A Helical Minibinder on a PH Domain, Mutation by Mutation

The target is a PH (Pleckstrin Homology) domain-containing protein from Jatrophihabitans sp. GAS493, and the site on it poses a mixed chemical problem. One side is a strand lined with acidic residues and exposed backbone, which calls for positive charge and hydrogen bonding. Beside it lie a helix with greasy leucines and small residues, and a loop region carrying aromatic rings, which call for nonpolar surface of the right size. A binder must satisfy both at once. The one followed here is a 64-residue helical minibinder, and each round introduced one or two mutations into the best design so far, the current lead. Every structure and every outcome below was computed; nothing has been tested at the bench, so whether any of these designs binds is unknown.

Target sequence: MVCALTLFISISISKRRWSRIPTFVPAGGWGAVCVDARSRYAWRGMLLESSGLRLVTAKGMTVGTLSWRDIAETDVGAVTVANTVVSHVGLILTLKTGRTLQFLFPSPTTMMTYPSGLALRAASEIDRRRGAAIPSDFVWPQE
Starting design: MSRKERILAAKSDEERLFLLIKFADEDPDFVSKNMAFSQYVYKVLRDGQTNPAAFEELRKLANQ

Folding the sequences together gives this model.
């Protein structure tokens, strides 16, 4: 049995550890805490920049980058956590190499749930920056 | 009028995406319970493919 106090303390520690991620977001950028589902719940900050996305540690140290040109497709769907049968709605990036990257977006209030709205927003922010056709940026061909 | 029907009835693709995200935020199970519908809405909006055939498929998925 995990008591409510232990859960509350765990949530508070996680929130404090990852509280700096918004400060690393560049002007006009977007960012969120995410989990790399294929790397055994590896927690990252995801920062969307003009040239691509950057994955960072809680202290803002770069652990990976991906240029917008390297992404073939974005999707939102079921993401299974490595070594489990548990799935949540998350972000799926298919790279031009055919490799996939899969991310979950923890709630900033609980850090233990993965709301689908965050995954949808992340996908939309990526699409907008990489020049994918999205509703607000779309211009019909007849122009 | 159901939430899926409100998404279909939206006047613009920008409004459809806004409603999809709004409903996903309001009900934590909305997307997972309506996975085929929600994924297809997102893909149609991502690709700018909001034509009559796409709406027919969305309506079919909304009735599941």
């Amino acid at each position: 049995m995990v008591c409510a106090l232990t859960l509350f303390i765990s949530i508070s520690i996680s929130k404090r550890r990852w509280s700096r991620i918004p400060t690393f977001v560049p002007a006009g950028g977007w960012g969120a805490v995410c989990v790399d589902a294929r790397s055994r719940y590896a927690w990252r900050g995801m920062l969307l920049e003009s040239s691509g996305l950057r994955l960072v540690t809680a202290k803002g140290m770069t652990v990976g980058t991906l240029s917008w040109r390297d992404i073939a497709e974005t999707d939102v769907g079921a993401v299974t956590v490595a070594n489990t049968v548990v799935s949540h709605v998350g972000l799926i990036l298919t790279l031009k190499t055919g490799r996939t990257l899969q991310f979950l977006f923890p709630s900033p209030t609980t850090m233990m749930t993965y709301p689908s709205g965050l995954a949808l927003r992340a996908a939309s922010e990526i699409d907008r920056r990489r020049g994918a056709a999205i509703p607000s940026d779309f211009v019909w061909p007849q122009e | 009028m159901s939430r899926k029907e409100r998404i279909l009835a939206a006047k613009s693709d920008e409004e459809r995406l806004f409603l999809l995200i709004k409903f996903a935020d309001e009900d934590p199970d909305f997307v997972s319970k309506n996975m085929a519908f929600s994924q297809y809405v997102y893909k149609v909006l991502r690709d700018g493919q909001t034509n009559p055939a796409a709406f027919e498929e969305l309506r079919k998925l909304a009735n599941q």

In the starting model, helices 2 and 4 of the binder did most of the work. On helix 2, binder Leu20 and Ile21 covered target Leu120, and Glu14 rested against target Pro135. On helix 4, Met35 sat on target Gly77 and Ala78, Gln39 hydrogen-bonded to the backbone of Val76, Lys43 formed a salt bridge with Asp75, and Tyr42 and Arg46 reached both the strand and the neighboring helix. Val31, on helix 3, filled in against target Val89 and Ser116.

The first round combined M35Y/Y42S on helix 4. Met35 contacted target Gly77 and Ala78, while Tyr42 hydrogen-bonded to Thr74 and Asp127 and lay against Thr74, Asp75, Leu120 and Ala123. The double mutant was predicted to weaken binding greatly, so the starting design remained the current lead. The model could not place either new side chain reliably, leaving no new contacts to read. Serine is far smaller than tyrosine and has no ring to cover Leu120, which probably contributed, but the pair cannot be separated.

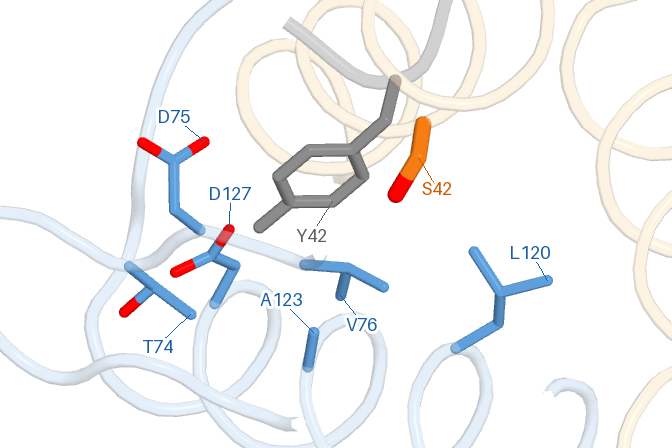
Y42S on the binder, with the old side chain in gray, the new one in orange, and target residues Thr74, Asp75, Val76, Leu120, Ala123 and Asp127 in blue. Throughout, dashed lines are the polar contacts of just the one model drawn; the description keeps to bonds found in a majority of the models.

The second round moved to helix 2 with A24Q/D25L. Ala24 made only light contact with target Ser116, Gly117 and Leu120, and Asp25 grazed Gly117. This variant was expected to be a much weaker binder, and the lead did not change. Neither new residue had a trustworthy position. Glutamine is much larger than alanine, and leucine gives up aspartate's charge; either change, or both, may have been responsible.

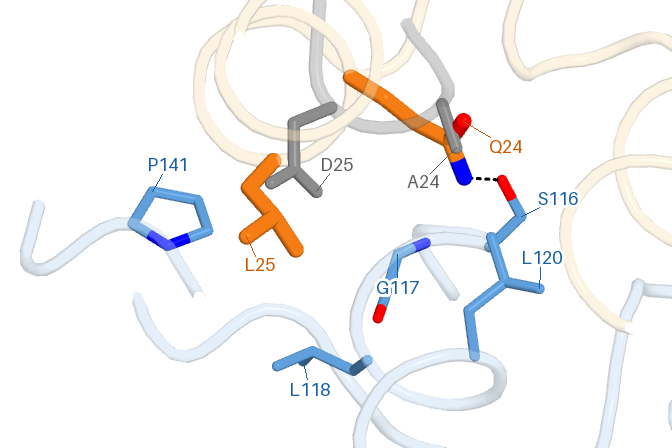
A24Q and D25L on the binder, near target residues Ser116, Gly117, Leu118, Leu120 and Pro141.

Next came M35N/R46N, again on helix 4. Met35 still covered Gly77 and Ala78. Arg46 formed a salt bridge with target Glu73, contacted Asp127, and hydrogen-bonded to the backbone of Thr74; its own backbone also hydrogen-bonded to that of Ala133. The pair was expected to hurt binding badly, and the starting design stayed in front. Again the altered side chains could not be placed with any certainty. Asparagine is uncharged and cannot replace arginine's salt bridge, a likely part of the loss, though M35N was changed at the same time.

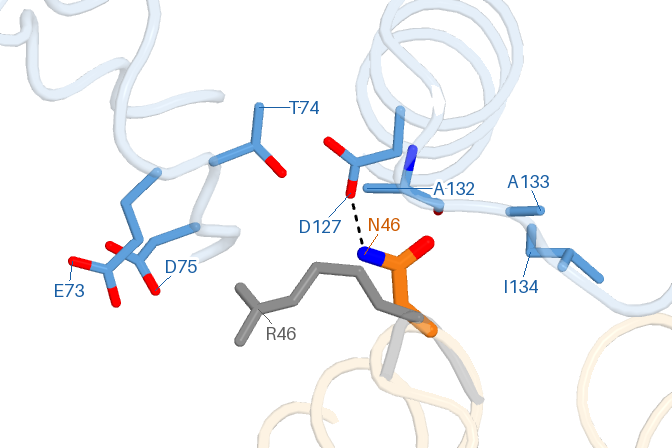
R46N on the binder, with target residues Glu73, Thr74, Asp75, Asp127, Ala132, Ala133 and Ile134.

The fourth round tested I21R/R46Y. Ile21, on helix 2, lay against target Leu120 and Arg121, and Arg46 made the acidic and backbone contacts just described. Binding was predicted to weaken by a large margin, so this pair was not carried forward. The model offered no dependable arrangement for either residue. The mutations put a positive charge near target Arg121 and removed one near Glu73, a plausible double penalty on electrostatic grounds.

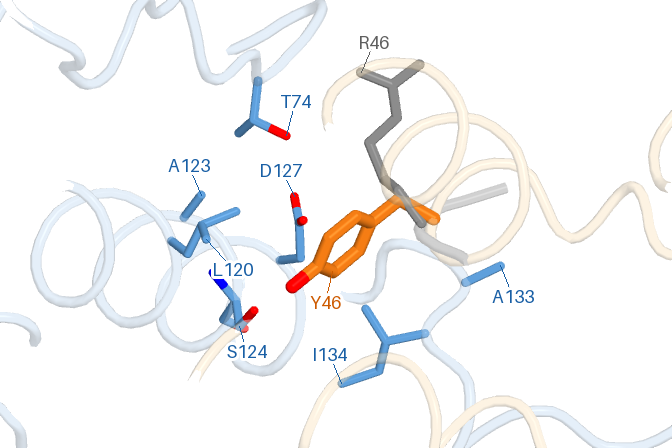
R46Y laid onto the earlier design's pose, with target residues Thr74, Leu120, Ala123, Ser124, Asp127, Ala133 and Ile134.

A single mutation, Y42F, followed. Tyr42 still had its hydrogen bonds to Thr74 and Asp127 and its broad contact with Thr74, Asp75, Leu120 and Ala123. The phenylalanine version was expected to be a weaker binder, and tyrosine was kept. Phe42 was placed, but retained contact only with Ala123, and the backbone hydrogen bond between Arg46 and Ala133 also disappeared. Phenylalanine keeps the ring but lacks the hydroxyl, so the missing hydrogen bonds are the likeliest reason.

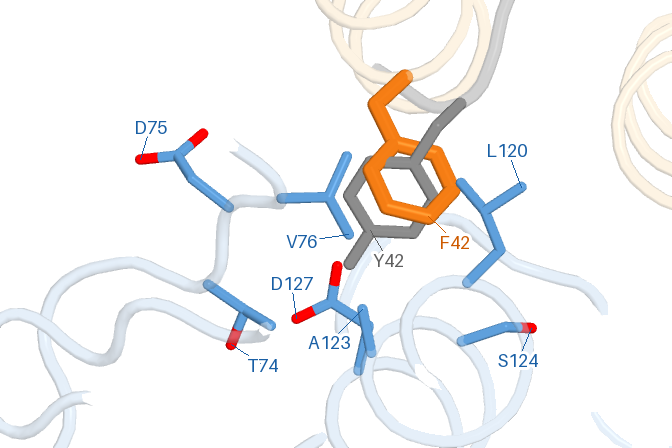
Y42F on the binder, with target residues Thr74, Asp75, Val76, Leu120, Ala123, Ser124 and Asp127.

Round six was A36P, in helix 4. Ala36 had no lasting contact with the target. The mutation was predicted to weaken binding severely, leaving the lead as it was, and the position of Pro36 was itself uncertain. No lost contact explains this. Proline tends to disrupt helices, however, and this helix carries Met35, Gln39, Tyr42 and Arg46, so the damage was probably indirect.

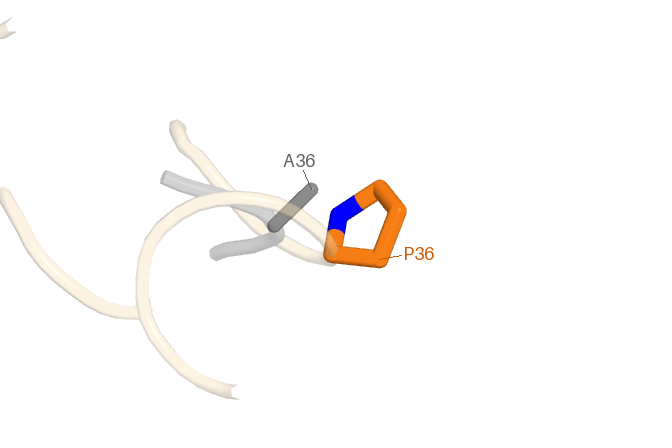
A36P on the binder, at a position with no target residue close enough to draw.

L17G/D25E came next, both on helix 2. Leu17 brushed target Ser124, and Asp25 lightly met Gly117. The combination was expected to hurt binding greatly, and neither mutation was kept. Gly17 had no steady contact, yet Glu25 formed a salt bridge with target Arg121. That new bridge evidently did not rescue the design. Glycine removes leucine's nonpolar side chain, which may account for part of the loss, but this pair does not prove it.

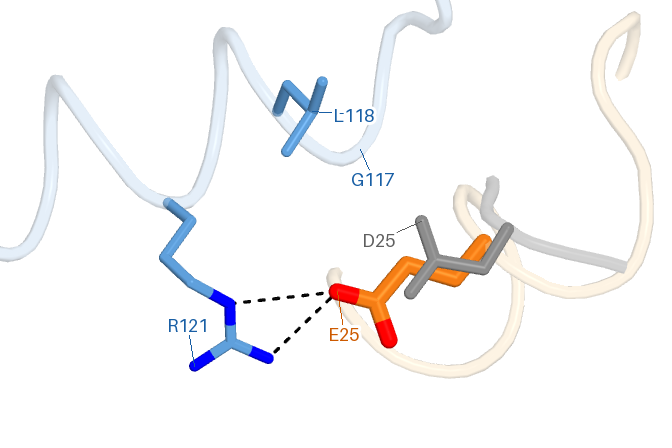
D25E on the binder, with target residues Gly117, Leu118 and Arg121.

Round eight made Q39A on helix 4. The side chain of Gln39 hydrogen-bonded to the backbone of target Val76. Alanine was predicted to make binding much weaker, so glutamine stayed. Ala39 only skimmed Val76. Elsewhere, Tyr42 exchanged its hydrogen bond to Thr74 and its contact with Asp75 for hydrogen bonds to the backbone of Ala123 and Ser124, and Arg46 gained a salt bridge with Asp75. These gains did not compensate. Alanine has no polar side-chain group, so losing the link to Val76 is the probable cause.

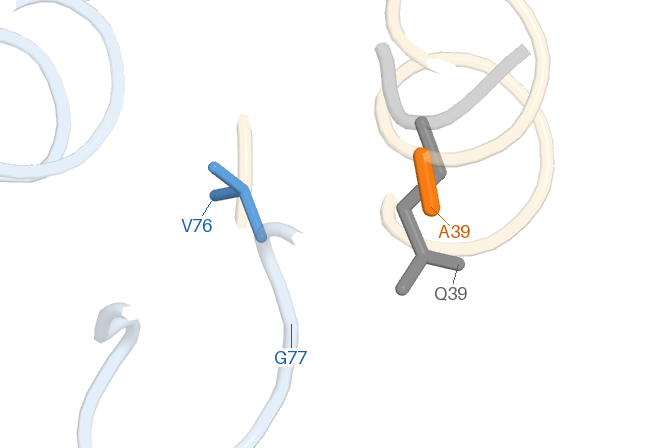
Q39A on the binder, with target residues Val76 and Gly77.

The next pair, E14A/F18Y, lay on helix 2. Glu14 contacted target Pro135, while Phe18 had no steady target contact. Together they were predicted to strengthen binding, and this double mutant became the current lead. Ala14 now met target Phe138, and Tyr18 lay against Phe138 and Pro141. Tyr42 again exchanged Thr74 and Asp75 for the backbone of Ala123 and Ser124, a shift also seen with Q39A and so no sign of improvement by itself. The likelier gain is added nonpolar and aromatic contact around Phe138, with credit shared between the two mutations.

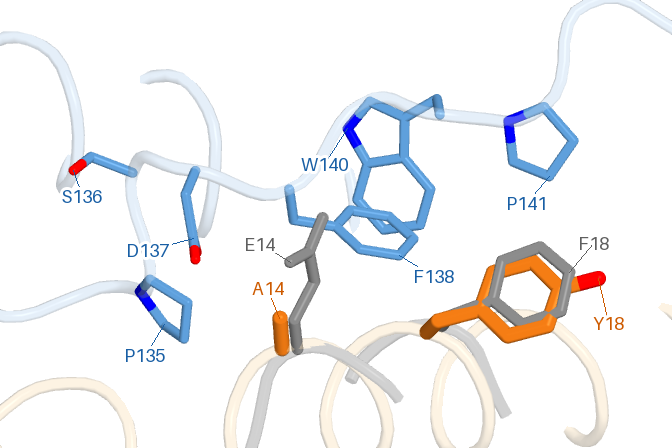
E14A and F18Y on the binder, with target residues Pro135, Ser136, Asp137, Phe138, Trp140 and Pro141.

On this new background, round ten tried P28K/T50S, two loop positions without steady target contact. The result was expected to be a far weaker binder, and the lead kept Pro28 and Thr50. Neither replacement was positioned reliably. The contacts do not explain the drop; losing proline's rigidity in a loop may have mattered, but the two changes were made together.

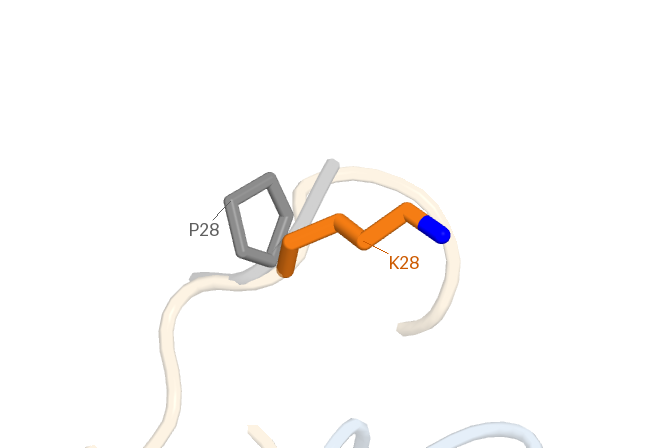
P28K laid onto the earlier design's pose, with no target residue close enough to draw.

Y40A was the mutation in round eleven. Tyr40 sits on helix 4 but held no steady contact with the target. Its replacement was predicted to weaken binding greatly, so Tyr40 remained. Ala40 touched nothing on the target either, although Tyr18 lost its contact with Phe138. Alanine is much smaller than tyrosine, which suggests that Tyr40 helps support the binder itself, though the contacts cannot confirm it.

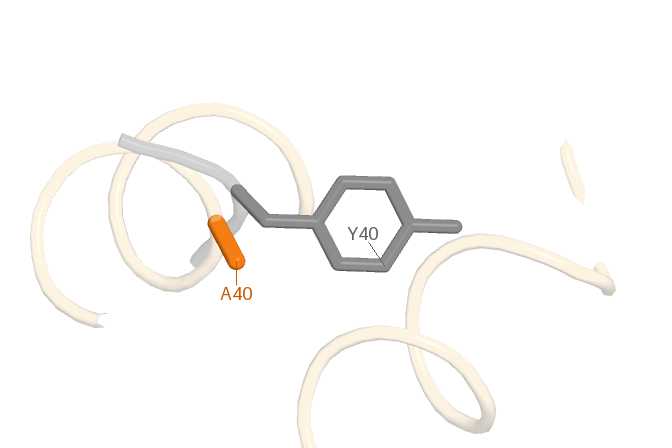
Y40A on the binder, at a position with no target residue close enough to draw.

Round twelve returned to helix 2 with A24V. In the current lead, Ala24 rested against target Ser116. Valine was expected to hurt binding badly, and alanine was retained. The model did not settle on a position for Val24. Valine is only modestly larger than alanine, so space beside Ser116 may be tight, an explanation that also suits the earlier A24Q pair.

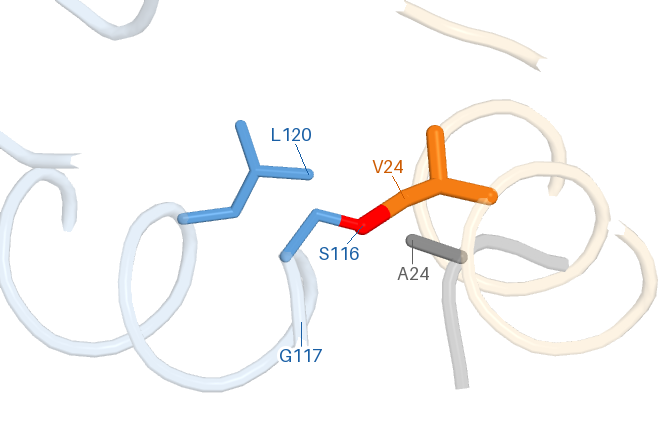
A24V on the binder, with target residues Ser116, Gly117 and Leu120.

D25E was then made by itself. Asp25 lightly contacted target Gly117 and Leu118. The mutant was predicted to be a weaker binder, though not drastically so, and aspartate stayed in the lead. Glu25 kept only a slight contact with Gly117. The charge was unchanged, so the extra length may be what fits poorly, but such small contact differences explain little.

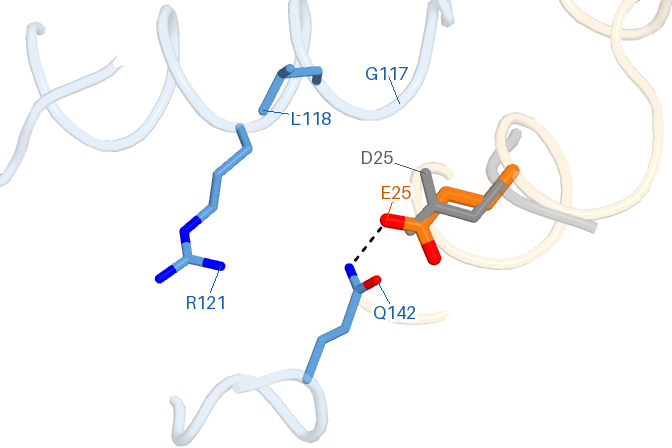
D25E on the binder, with target residues Gly117, Leu118, Arg121 and Gln142.

Round fourteen was R6K, on helix 1, where Arg6 had no steady target contact. Predicted binding was essentially unchanged, and the lead kept Arg6. Lys6 did not touch the target either. Both residues are positively charged, which fits a neutral result away from the interface.

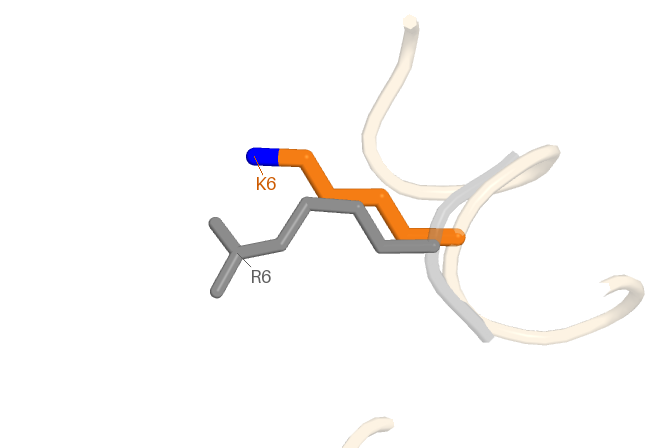
R6K on the binder, at a position with no target residue close enough to draw.

A24L/Q39R altered helices 2 and 4 together. Ala24 lay against target Ser116, and Gln39 held its hydrogen bond to the Val76 backbone. This pair was expected to weaken binding greatly, and it was set aside. Neither new side chain had a dependable position. Leucine's bulk at 24 is a reasonable suspect, given the result for A24V alone; the separate effect of Q39R remains unknown.

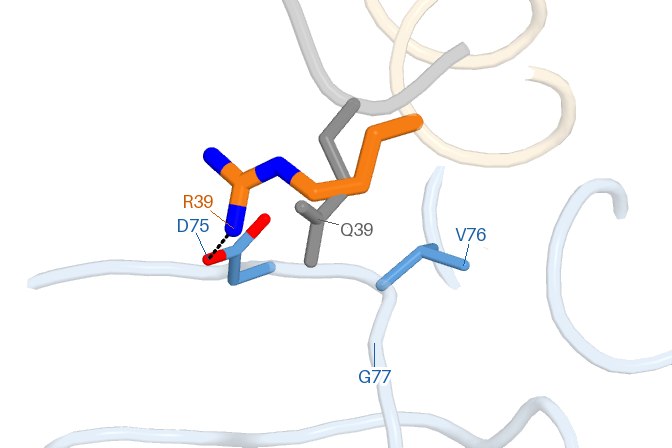
Q39R on the binder, with target residues Asp75, Val76 and Gly77.

Round sixteen paired L17W/Y18L on helix 2. Leu17 contacted target Ile134, and Tyr18 lay against Phe138 and Pro141. The double mutant was predicted to be a much weaker binder, so both original residues stayed. Yet Trp17 reached Ser124, Ile134 and Phe138, and Leu18 kept both of Tyr18's contacts. Tyr42 also returned to Thr74 and Asp75, losing its contacts with Ala123 and Ser124 backbone. More contact at position 17 did not mean better predicted binding; tryptophan's bulk may have been costly, but Y18L could also have contributed.

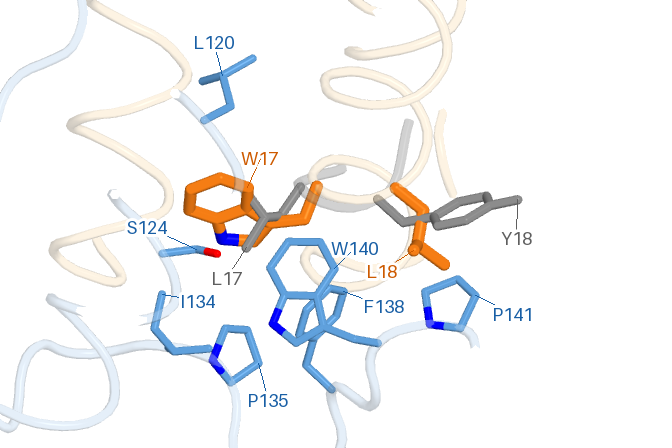
L17W and Y18L on the binder, with target residues Leu120, Ser124, Ile134, Pro135, Phe138, Trp140 and Pro141.

R59K followed on helix 5, where Arg59 had no steady contact with the target. The change was expected to help binding, and it was carried forward as the new lead. Lys59 made no steady target contact either. The positive charge was preserved, and the contacts give no reason for the gain.

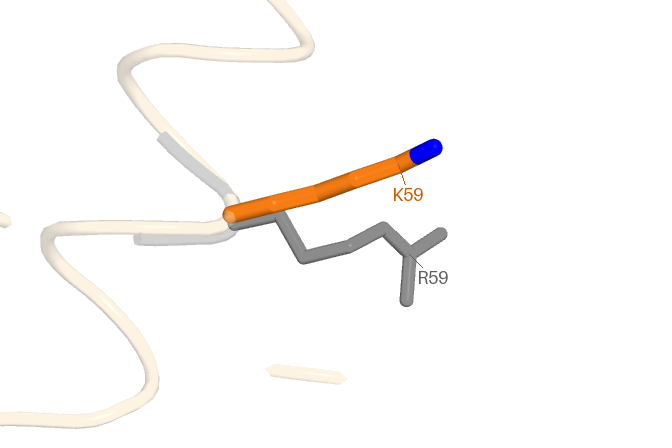
R59K on the binder, at a position with no target residue close enough to draw.

With the rounds complete, the R59K design was the overall best, and it was predicted to bind better than the start. It carries E14A, F18Y and R59K.

Final design: MSRKERILAAKSDAERLYLLIKFADEDPDFVSKNMAFSQYVYKVLRDGQTNPAAFEELKKLANQ

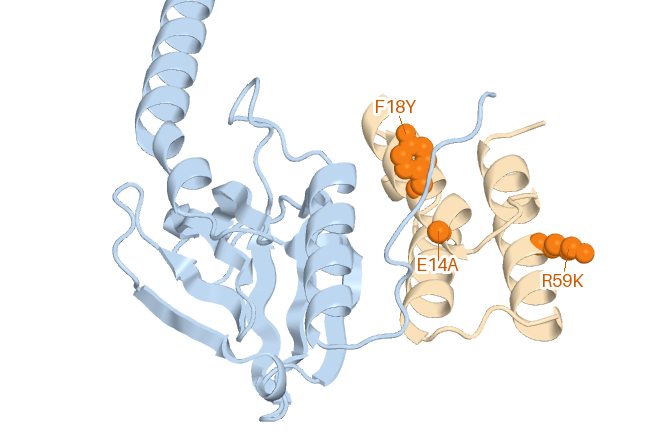
The whole final complex, with the target in pale blue, the binder in pale orange, and the side chains that differ from the start as orange spheres.

What do the predictions favor at this site? On helix 4, they favor a tyrosine at 42, with both ring and hydroxyl, since phenylalanine alone was worse. They favor a side chain at 39 that can hydrogen-bond to the Val76 backbone, as Gln39 does and alanine cannot. Arg46 suits the acidic patch of Glu73 and Asp75, and Met35 suits the small surface of Gly77 and Ala78, although both were tested only in pairs. On helix 2, position 24 wants to stay as small as alanine, and aspartate is preferred to glutamate at 25. Leu20 and Ile21 supply nonpolar cover for Leu120; Leu20 was never varied, and Ile21 only alongside Arg46. Near Phe138, Ala14 and Tyr18 work well as a pair, while leucine at 17 contacts Ile134 without the bulk of tryptophan. The predictions also advise against proline within helix 4 and against trimming Tyr40, even though neither position touches the target. Finally, a new salt bridge or a larger contact area should not be taken as proof of improvement: variants with each were still predicted to bind much less well.